# Designing a nanobody against a bacterial response regulator

The target is a bacterial response regulator, possibly a single domain of it.

Target sequence: MDGFIHVRLDKSTLMIEPKLPDMPPSVLLVEDEPALREMITMLLEDLGAAVTALATADEGIAMLRLQPWSLVITDVRTPGVSTGLNLAWIARKELPDTDVIVSSGYHPEMSEALPQGIHFLQKPWPLERFIECVKPYLMQDVDQRPAA

Starting nanobody, numbered sequentially rather than by an antibody scheme: QVQLQESGGGLVQPGGSLRLSCAASGFDIDVLTMGWFRQAPGKEREFVAASNWVTDTTNYADSVKGRFTISTDNAKNTVYLQMNSLNSGDTAVYYCAALFGISVTNIRVSDVKYWGQGTQVTVSS

Predicted structure:
């Protein structure tokens, strides 16, 4: 139901502004393996996200530049010209408020650098660990702490 | 299809200058680390310079530091190498390169994903 109530503003009267439906957090997912991509998409949607799921970092970079995103989750190695590291660095430079998780079986400690503030999630990961990693970025409720 | 096309090579006297250009197609140069290598006759291909737009980093081989400048024009999707104070040791085929990694340091031939076809630079008195 699209019911909401709009009450005129009055300085002497407590105004009730109806909330428009919250936009779900938008997630850009880049995962080359189809079954895993589908599983992660379903999981993220169950957590309330609107997911755009792509197979390659090249597609991810193009989509990253078309709209704002709440969260980017990317593999490192995908087919094509670019990698998830290129995507992560572009996101940090062009969308500094967007959170980025890099998920890979490859560990880049010795040969490649991640941008500051990027969370790395090494595959294979248990489902519980993945949920713990992504939930804070999908639940942007400023009153997450009990003493609010 | 990825292509890197170098131009601007030629014959130059010692102390002279040249500017090499590398027009890229099939990808945006601001996405990858871009660089230049060179190969003198009978020698191994060696690193000259690299830059990465996103990390805002550059690096040069010691033999060219202070004389060569790498730059990019993202609107033209073109990488440049300005070469000043040329000497006979700079005679080589120069290759534009697009690299796998993000880093501009410790660049090796094995780090190159795409090569250009090369342009000859000859410094002779």
């Amino acid at each position: 139901m699209d019911g909401f109530i709009h009450v005129r503003l009055d300085k002497s009267t407590l105004m009730i502004e109806p909330k428009l439906p919250d936009m779900p957090p938008s997630v850009l997912l880049v995962e080359d393996e189809p079954a895993l991509r589908e599983m992660i998409t379903m999981l993220l949607e169950d957590l309330g996200a609107a997911v755009t799921a792509l197979a390659t970092a090249d597609e991810g970079i193009a989509m990253l530049r078309l709209q704002p995103w709440s969260l980017v989750i990317t593999d490192v190695r995908t087919p094509g010209v670019s990698t998830g590291l290129n995507l992560a660095w572009i996101a940090r430079k062009e969308l500094p408020d967007t959170d980025v998780i890099v998920s890979s079986g490859y560990h880049p400690e010795m040969s490649e650098a991640l941008p500051q503030g990027i969370h790395f999630l090494q595959k294979p990961w248990p489902l519980e660990r993945f949920i713990e990693c992504v939930k804070p970025y999908l639940m942007q409720d400023v009153d997450q702490r009990p003493a609010a | 299809q990825v292509q890197l096309q170098e131009s601007g090579g030629g014959l130059v006297q010692p102390g002279g200058s040249l500017r090499l250009s590398c027009a890229a197609s099939g990808f945006d140069i601001d996405v990858l680390t871009m660089g230049w290598f060179r190969q003198a006759p009978g020698k191994e291909r060696e690193f000259v310079a690299a830059s990465n737009w996103v990390t805002d980093t550059t690096n040069y081989a010691d033999s060219v530091k202070g004389r060569f400048t790498i730059s990019t024009d993202n609107a033209k999707n073109t990488v440049y190498l300005q070469m000043n104070s040329l000497n006979s040791g700079d005679t080589a085929v120069y290759y534009c390169a697009a690299l796998f990694g993000i880093s501009v340091t410790n660049i090796r031939v094995s780090d190159v994903k795409y090569w250009g076809q090369g342009t000859q630079v000859t410094v002779s008195s």

Every structure and outcome here is a computed prediction, and none rests on a binding measurement.

## 1. F100->N

Problem. The binder's F100, in CDR3, makes no steady contact with the target. Claim: the F100->N design is predicted to bind better than its parent, the starting sequence. Agree or disagree?

Solution. Agree, it is predicted to bind better, and it becomes the parent sequence, the best so far and the base for further mutations. N100 hydrogen-bonds to the backbone of target V81, rests against target T83 and uses its own backbone to bond with target N86. An exposed loop backbone offers polar partners that an amide can satisfy and a phenyl ring cannot, which probably explains the gain.

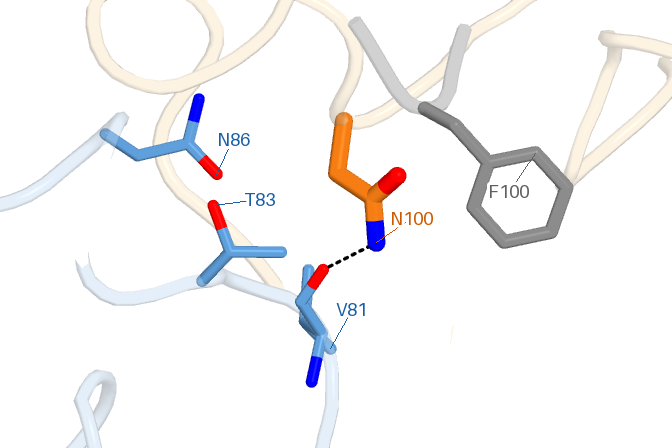
F100->N beside target V81, T83 and N86, with the old side chain gray, the new one orange and target residues blue. The close-ups each come from a single predicted structure, whose polar contacts are dashed; some don't hold up in repeat predictions, and the text doesn't count them.

## 2. S103->D + Y114->I

Problem. In the binder's CDR3, S103 has no lasting target contact, while Y114 lies against target V81. Does S103->D + Y114->I leave predicted binding intact?

Solution. Yes, and it improves the prediction, so both mutations enter the parent sequence. D103 also stays clear of the target, and I114 keeps the contact with V81. A compact aliphatic group may suit that valine, but the contacts are unchanged and neither mutation can be credited alone.

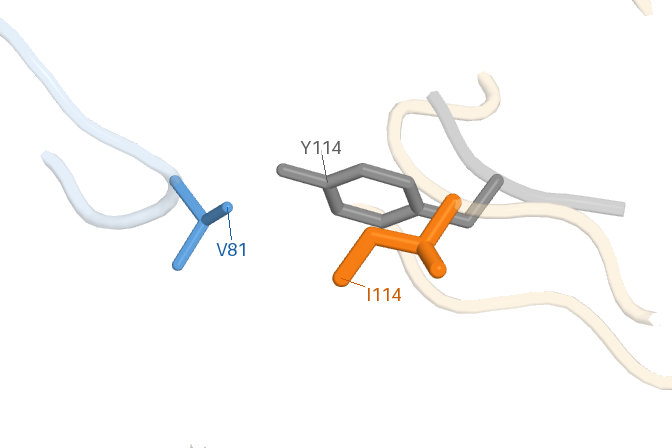
Y114->I next to target V81.

## 3. I102->P

Problem. The binder's I102, in CDR3, leans on W89 in a target helix. Is predicted binding impaired by I102->P?

Solution. Yes, severely, and the parent sequence stays. P102 still meets W89 and adds target A113, while binder V2 and V31 pick up target V81 and N86, respectively. These added contacts do not explain the loss. Proline restricts the backbone and removes its amide hydrogen, so it may force an unfavourable shape on CDR3.

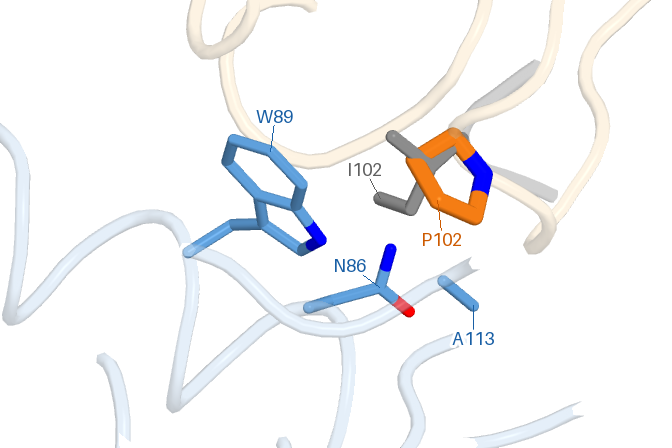
I102->P among target N86, W89 and A113.

## 4. N106->G

Problem. The binder's N106, further along CDR3, has no steady partner on the target. What is N106->G likely to do to binding?

Solution. Likely nothing: the prediction is about level with the parent sequence, which is retained. G106 makes no steady contact either, suggesting that this side chain contributes little to the interface.

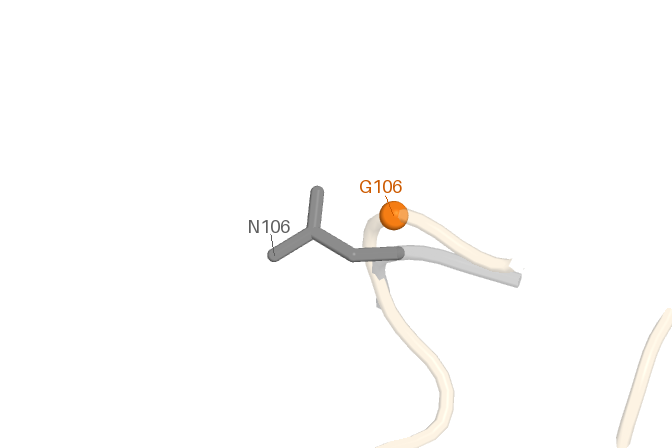
N106->G, with no target residue near enough to be drawn.

## 5. L32->W + K113->I

Problem. The binder's L32, in CDR1, only grazes target V81, S82 and N86. Its K113, in CDR3, has no steady target contact in the parent sequence. Could you say whether L32->W + K113->I is favourable for predicted binding?

Solution. No, it is highly unfavourable in the model, and the pair is dropped. No reliable bound arrangement emerges, so there are no new contacts to read. Tryptophan may be too bulky beside the target loop, or the lysine's charge may matter; this design cannot separate the two.

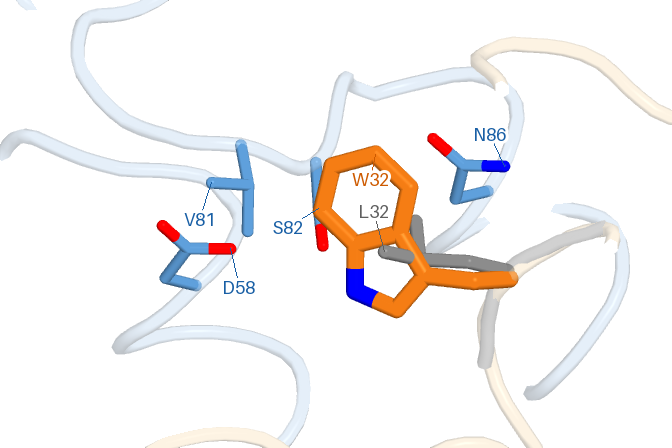
L32->W overlaid on the parent's pose, near target D58, V81, S82 and N86.

## 6. N100->S + I114->W

Problem. Binder N100 bonds to the target's V81 backbone and N86 and touches T83, while binder I114 sits against V81. Claim: the N100->S + I114->W design is a better predicted binder than the parent sequence. Agree or disagree?

Solution. Disagree; it is predicted to bind far worse, and neither mutation is kept. S100 retains only the backbone bond to N86, which needs no particular side chain, and W114 still touches V81. Serine is probably too short to replace the amide, although the bulky tryptophan may share the blame.

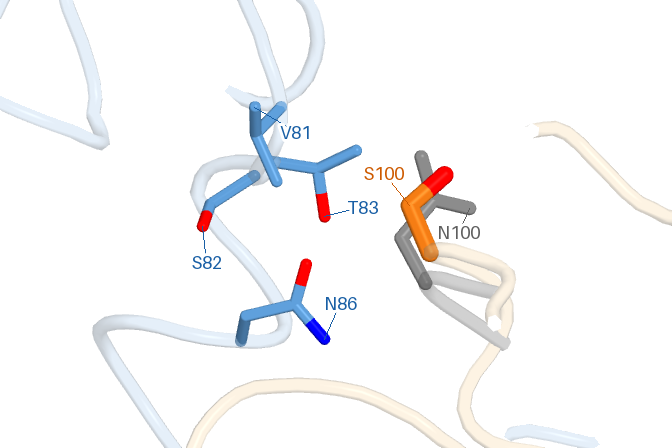
N100->S beside target V81, S82, T83 and N86.

## 7. D30->T + W53->F

Problem. Binder D30, in CDR1, forms a salt bridge with target R65 but lies near the like charge of target E94. Binder W53, in CDR2, rests on target K93 and bonds to it through the backbone. Does D30->T + W53->F leave predicted binding intact?

Solution. No, it impairs predicted binding, so the parent sequence stands. T30 hydrogen-bonds to R65, and F53 touches K93 without the backbone bond. Removing the repulsion from E94 apparently fails to repay the lost salt bridge, the changes at position 53, or both.

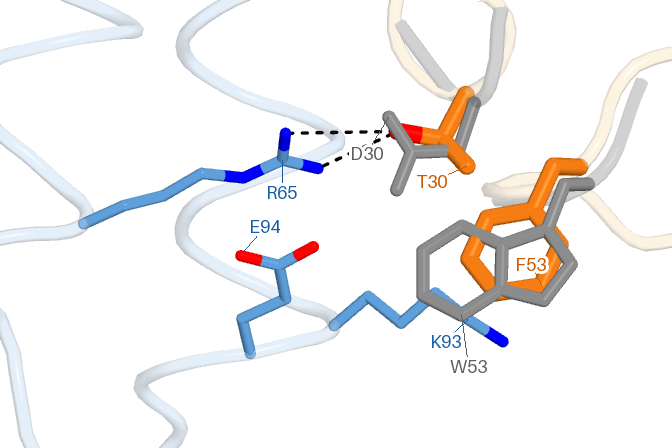
D30->T + W53->F with target R65, K93 and E94.

## 8. K113->D

Problem. The binder's K113 hydrogen-bonds to the backbone of target G80 and touches V81 in the starting design, but holds neither steadily in the parent sequence. Is predicted binding impaired by K113->D?

Solution. Yes, heavily, and the lysine stays. The model finds no dependable pose, a result that the parent's contacts do not explain. Lysine may support the shape of CDR3 or offer useful positive charge to an acidic target. Either idea would also fit the design carrying K113->I.

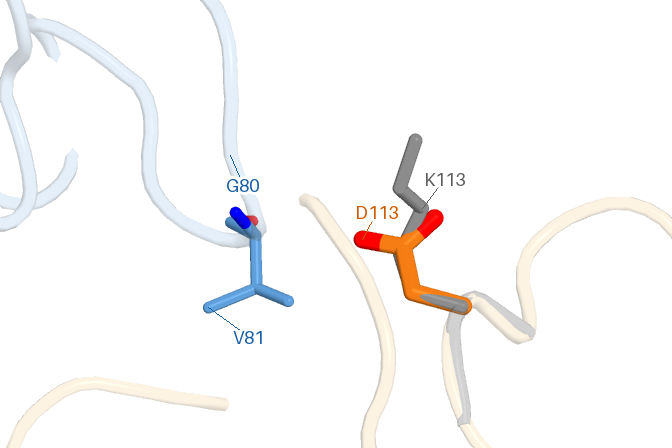
K113->D overlaid on the parent's pose, near target G80 and V81.

## 9. D30->G + N100->A

Problem. Binder D30 pairs with target R65, close to E94, and binder N100 engages target V81, T83 and N86. What is D30->G + N100->A likely to do to binding?

Solution. Likely diminish it greatly, and the parent sequence is unchanged. G30 merely brushes target I90, and A100 keeps just the backbone bond to N86. A salt bridge and a side-chain hydrogen bond disappear together, which plausibly explains the drop without showing which matters more.

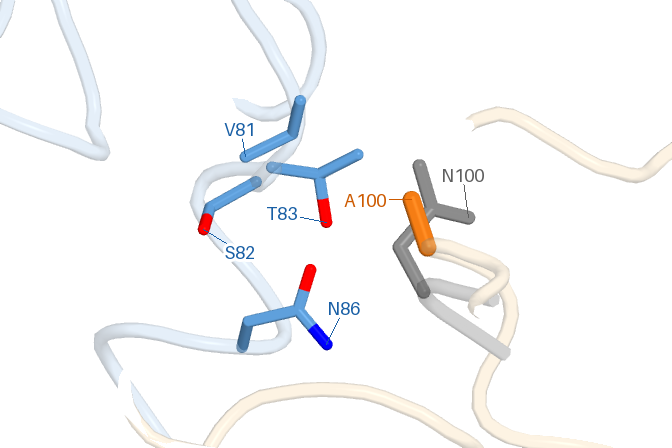
N100->A beside target V81, S82, T83 and N86.

## 10. N100->Y + K113->H

Problem. Binder N100 sits against the target's V81 to N86 stretch, while binder K113 has no steady partner. Would you call N100->Y + K113->H favourable for predicted binding?

Solution. No, the prediction is strongly unfavourable, with no trustworthy pose, and both mutations are discarded. Tyrosine probably cannot place its polar group where the short amide does, and histidine is mostly uncharged at neutral pH. Either change could be responsible.

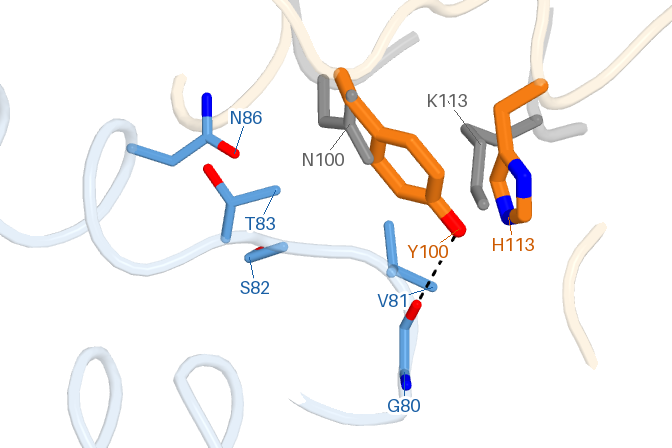
N100->Y + K113->H with target G80, V81, S82, T83 and N86.

## 11. V54->P + G101->V

Problem. Binder V54, in CDR2, nestles against W89, I90 and K93 on a target helix. Binder G101, in CDR3, has no steady target contact. Claim: the V54->P + G101->V design is predicted to bind better than the parent sequence. Agree or disagree?

Solution. Agree, it is predicted to bind better, and both mutations join the parent sequence. P54 keeps W89 and I90 but gives up K93, and V101 makes no steady contact. Their neighbours gain: binder W53 now reaches target I90 and E94, and binder I102 reaches target L85. Both mutations restrict backbone motion and may settle the loops against the helix, though their shares are unknown.

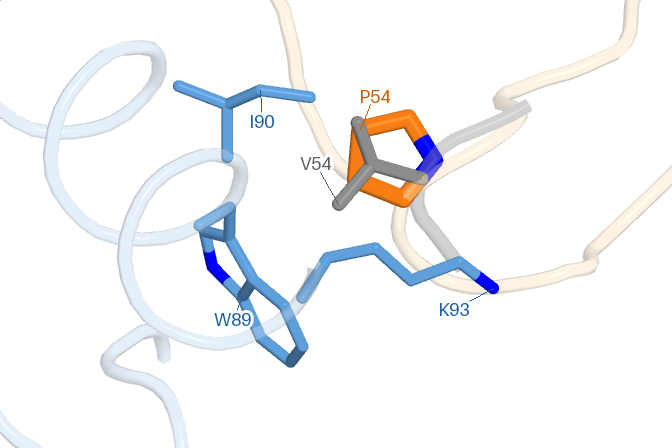
V54->P against target W89, I90 and K93.

## 12. V31->E

Problem. The binder's V31, in CDR1, touches I61 on a target helix. Does V31->E leave predicted binding intact?

Solution. No, predicted binding suffers badly, and valine is retained. E31 touches target I61 and I90 and forms a salt bridge with R65, while binder W53 loses I90. The likely cost is placing a charge between hydrophobic side chains, where it sheds water. Binder D28 and D30 already sit by R65, so another acid may add little.

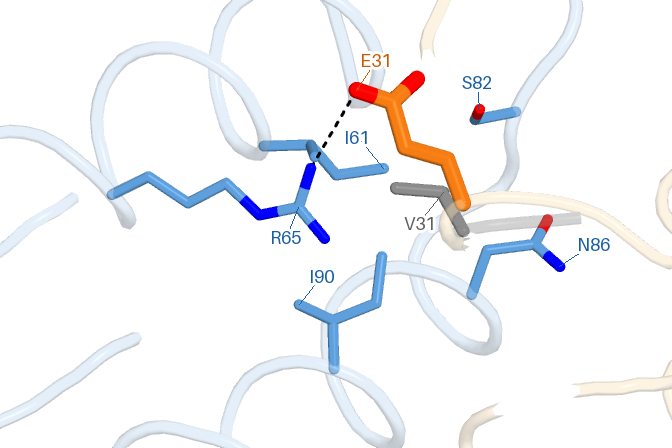
V31->E among target I61, R65, S82, N86 and I90.

## 13. L32->W + N100->F

Problem. Binder L32 now lies against target V81 and S82, and binder N100 keeps its contacts with V81, T83 and N86. Is predicted binding impaired by L32->W + N100->F?

Solution. Yes, drastically; no credible complex is predicted, and the parent sequence stays. Restoring phenylalanine removes the amide favoured in design 1. Tryptophan may also crowd the same target loop, but its own effect is not isolated.

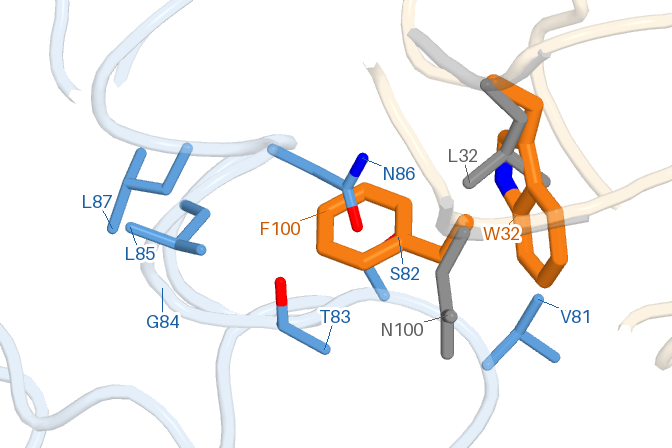
L32->W + N100->F overlaid on the parent's pose, along target V81 to L87.

## 14. P54->D + N100->V

Problem. Binder P54 rests on target W89 and I90, and binder N100 hydrogen-bonds to target V81 and N86. What is P54->D + N100->V likely to do to binding?

Solution. Likely diminish it sharply, so neither mutation is carried forward. The model cannot place this binder with any certainty. Aspartate would bring charge to a hydrophobic patch, and valine's side chain cannot hydrogen-bond, so both are plausible causes.

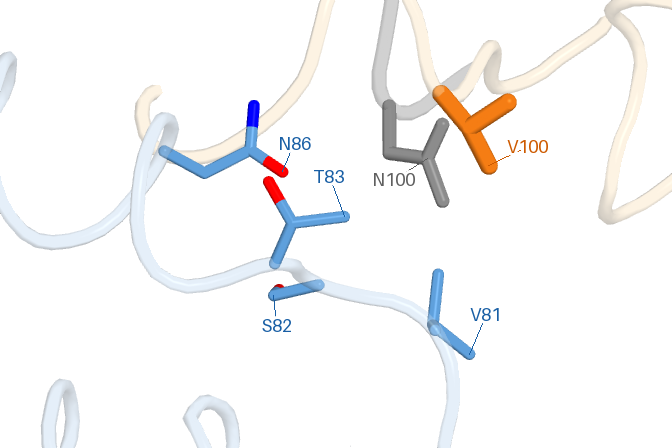
N100->V overlaid on the parent's pose, beside target V81, S82, T83 and N86.

## 15. P54->R + I102->T

Problem. Binder P54 covers target W89 and I90, while binder I102 touches target L85, N86 and W89. Could you say whether P54->R + I102->T is a favourable change for predicted binding?

Solution. No, it is very unfavourable in the prediction, which yields no reliable pose, and the parent sequence holds. Both mutations put polar groups around W89, and arginine also brings positive charge near target K93. This patch probably prefers nonpolar partners, though the two effects cannot be separated.

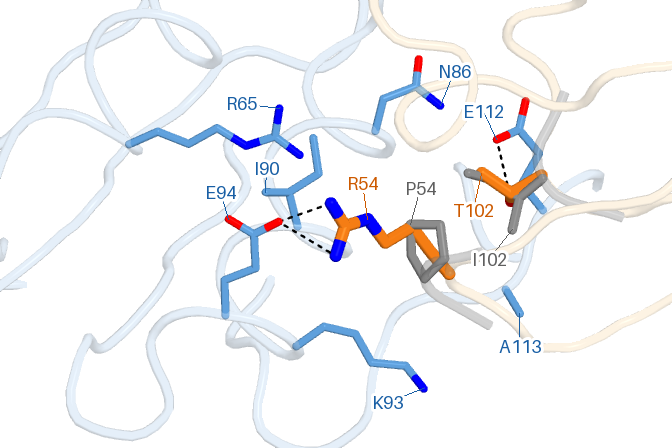
P54->R + I102->T with target residues including R65, N86, I90, K93 and E94.

## 16. L32->F + T55->P

Problem. Binder L32 contacts target V81 and S82, and binder T55, in CDR2, contacts target W89. Claim: the L32->F + T55->P design is a better predicted binder than the parent sequence. Agree or disagree?

Solution. Disagree; it is predicted to bind far worse, with no settled pose, and the pair is set aside. Phenylalanine may crowd position 32, as suspected for tryptophan. Alternatively, a proline directly after P54 may distort CDR2.

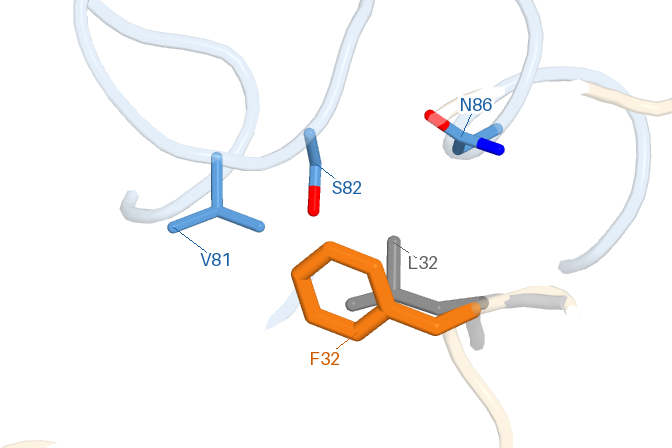
L32->F overlaid on the parent's pose, near target V81, S82 and N86.

## 17. T55->F

Problem. The binder's T55 sits against the ring of target W89. Does T55->F leave predicted binding intact?

Solution. No, it greatly impairs predicted binding, and threonine stays. Two aromatic rings might be expected to stack, yet no dependable pose appears. This position may need threonine's small size or its hydroxyl to keep CDR2 in shape, a reading that also fits the design containing T55->P.

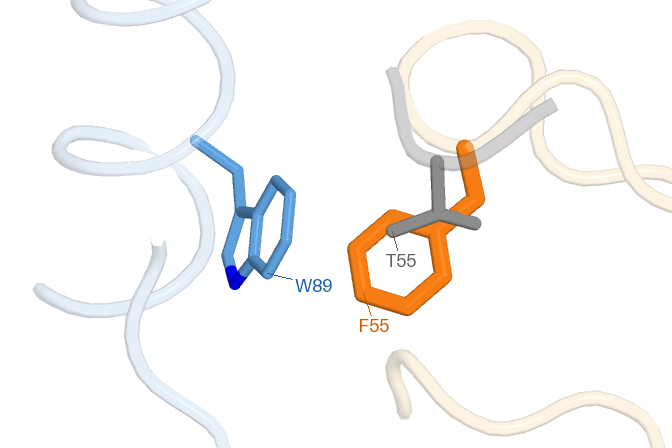
T55->F next to target W89.

## What this target wants from a binder

The best is design 11, carrying V54->P + F100->N + G101->V + S103->D + Y114->I. It is predicted to bind far better than the starting nanobody, through a well-defined interface.

Final sequence: QVQLQESGGGLVQPGGSLRLSCAASGFDIDVLTMGWFRQAPGKEREFVAASNWPTDTTNYADSVKGRFTISTDNAKNTVYLQMNSLNSGDTAVYYCAALNVIDVTNIRVSDVKIWGQGTQVTVSS

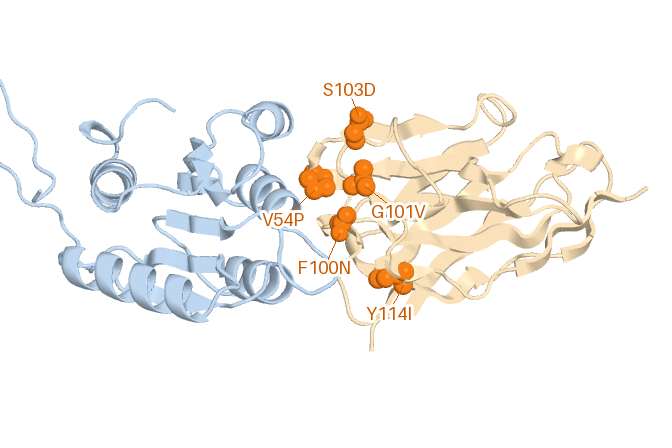
The whole final complex, with the target pale blue, the binder pale orange and side chains that differ from the start shown as orange spheres.

At the target's V81 to T83 loop, the predictions favour a short amide at binder position 100, able to hydrogen-bond to the exposed backbone. This is the only improvement traced to a single mutation. Aliphatic side chains at binder L32 and I114 complete the contact with V81.

On the target helix bearing L85, W89 and I90, they favour compact nonpolar residues at binder positions 54 and 102 and a small threonine at 55, with binder W53 spanning I90, K93 and E94. On the other helix, they favour acidic binder D28 and D30 facing target R65, and hydrophobic V31 against target I61. Binder K113 is worth keeping despite its lack of steady contacts, while V101 and D103 arrive only in successful pairs.

The predictions argue against glutamate at binder position 31, proline at 102, phenylalanine at 55 and aspartate at 113, each tested alone. Aromatics at 32, charges at 54 and replacements for N100 also fare poorly, though always alongside another mutation. Extra contacts are no guarantee of a better prediction: the favoured designs give polar groups a partner and keep hydrophobic patches free of charge.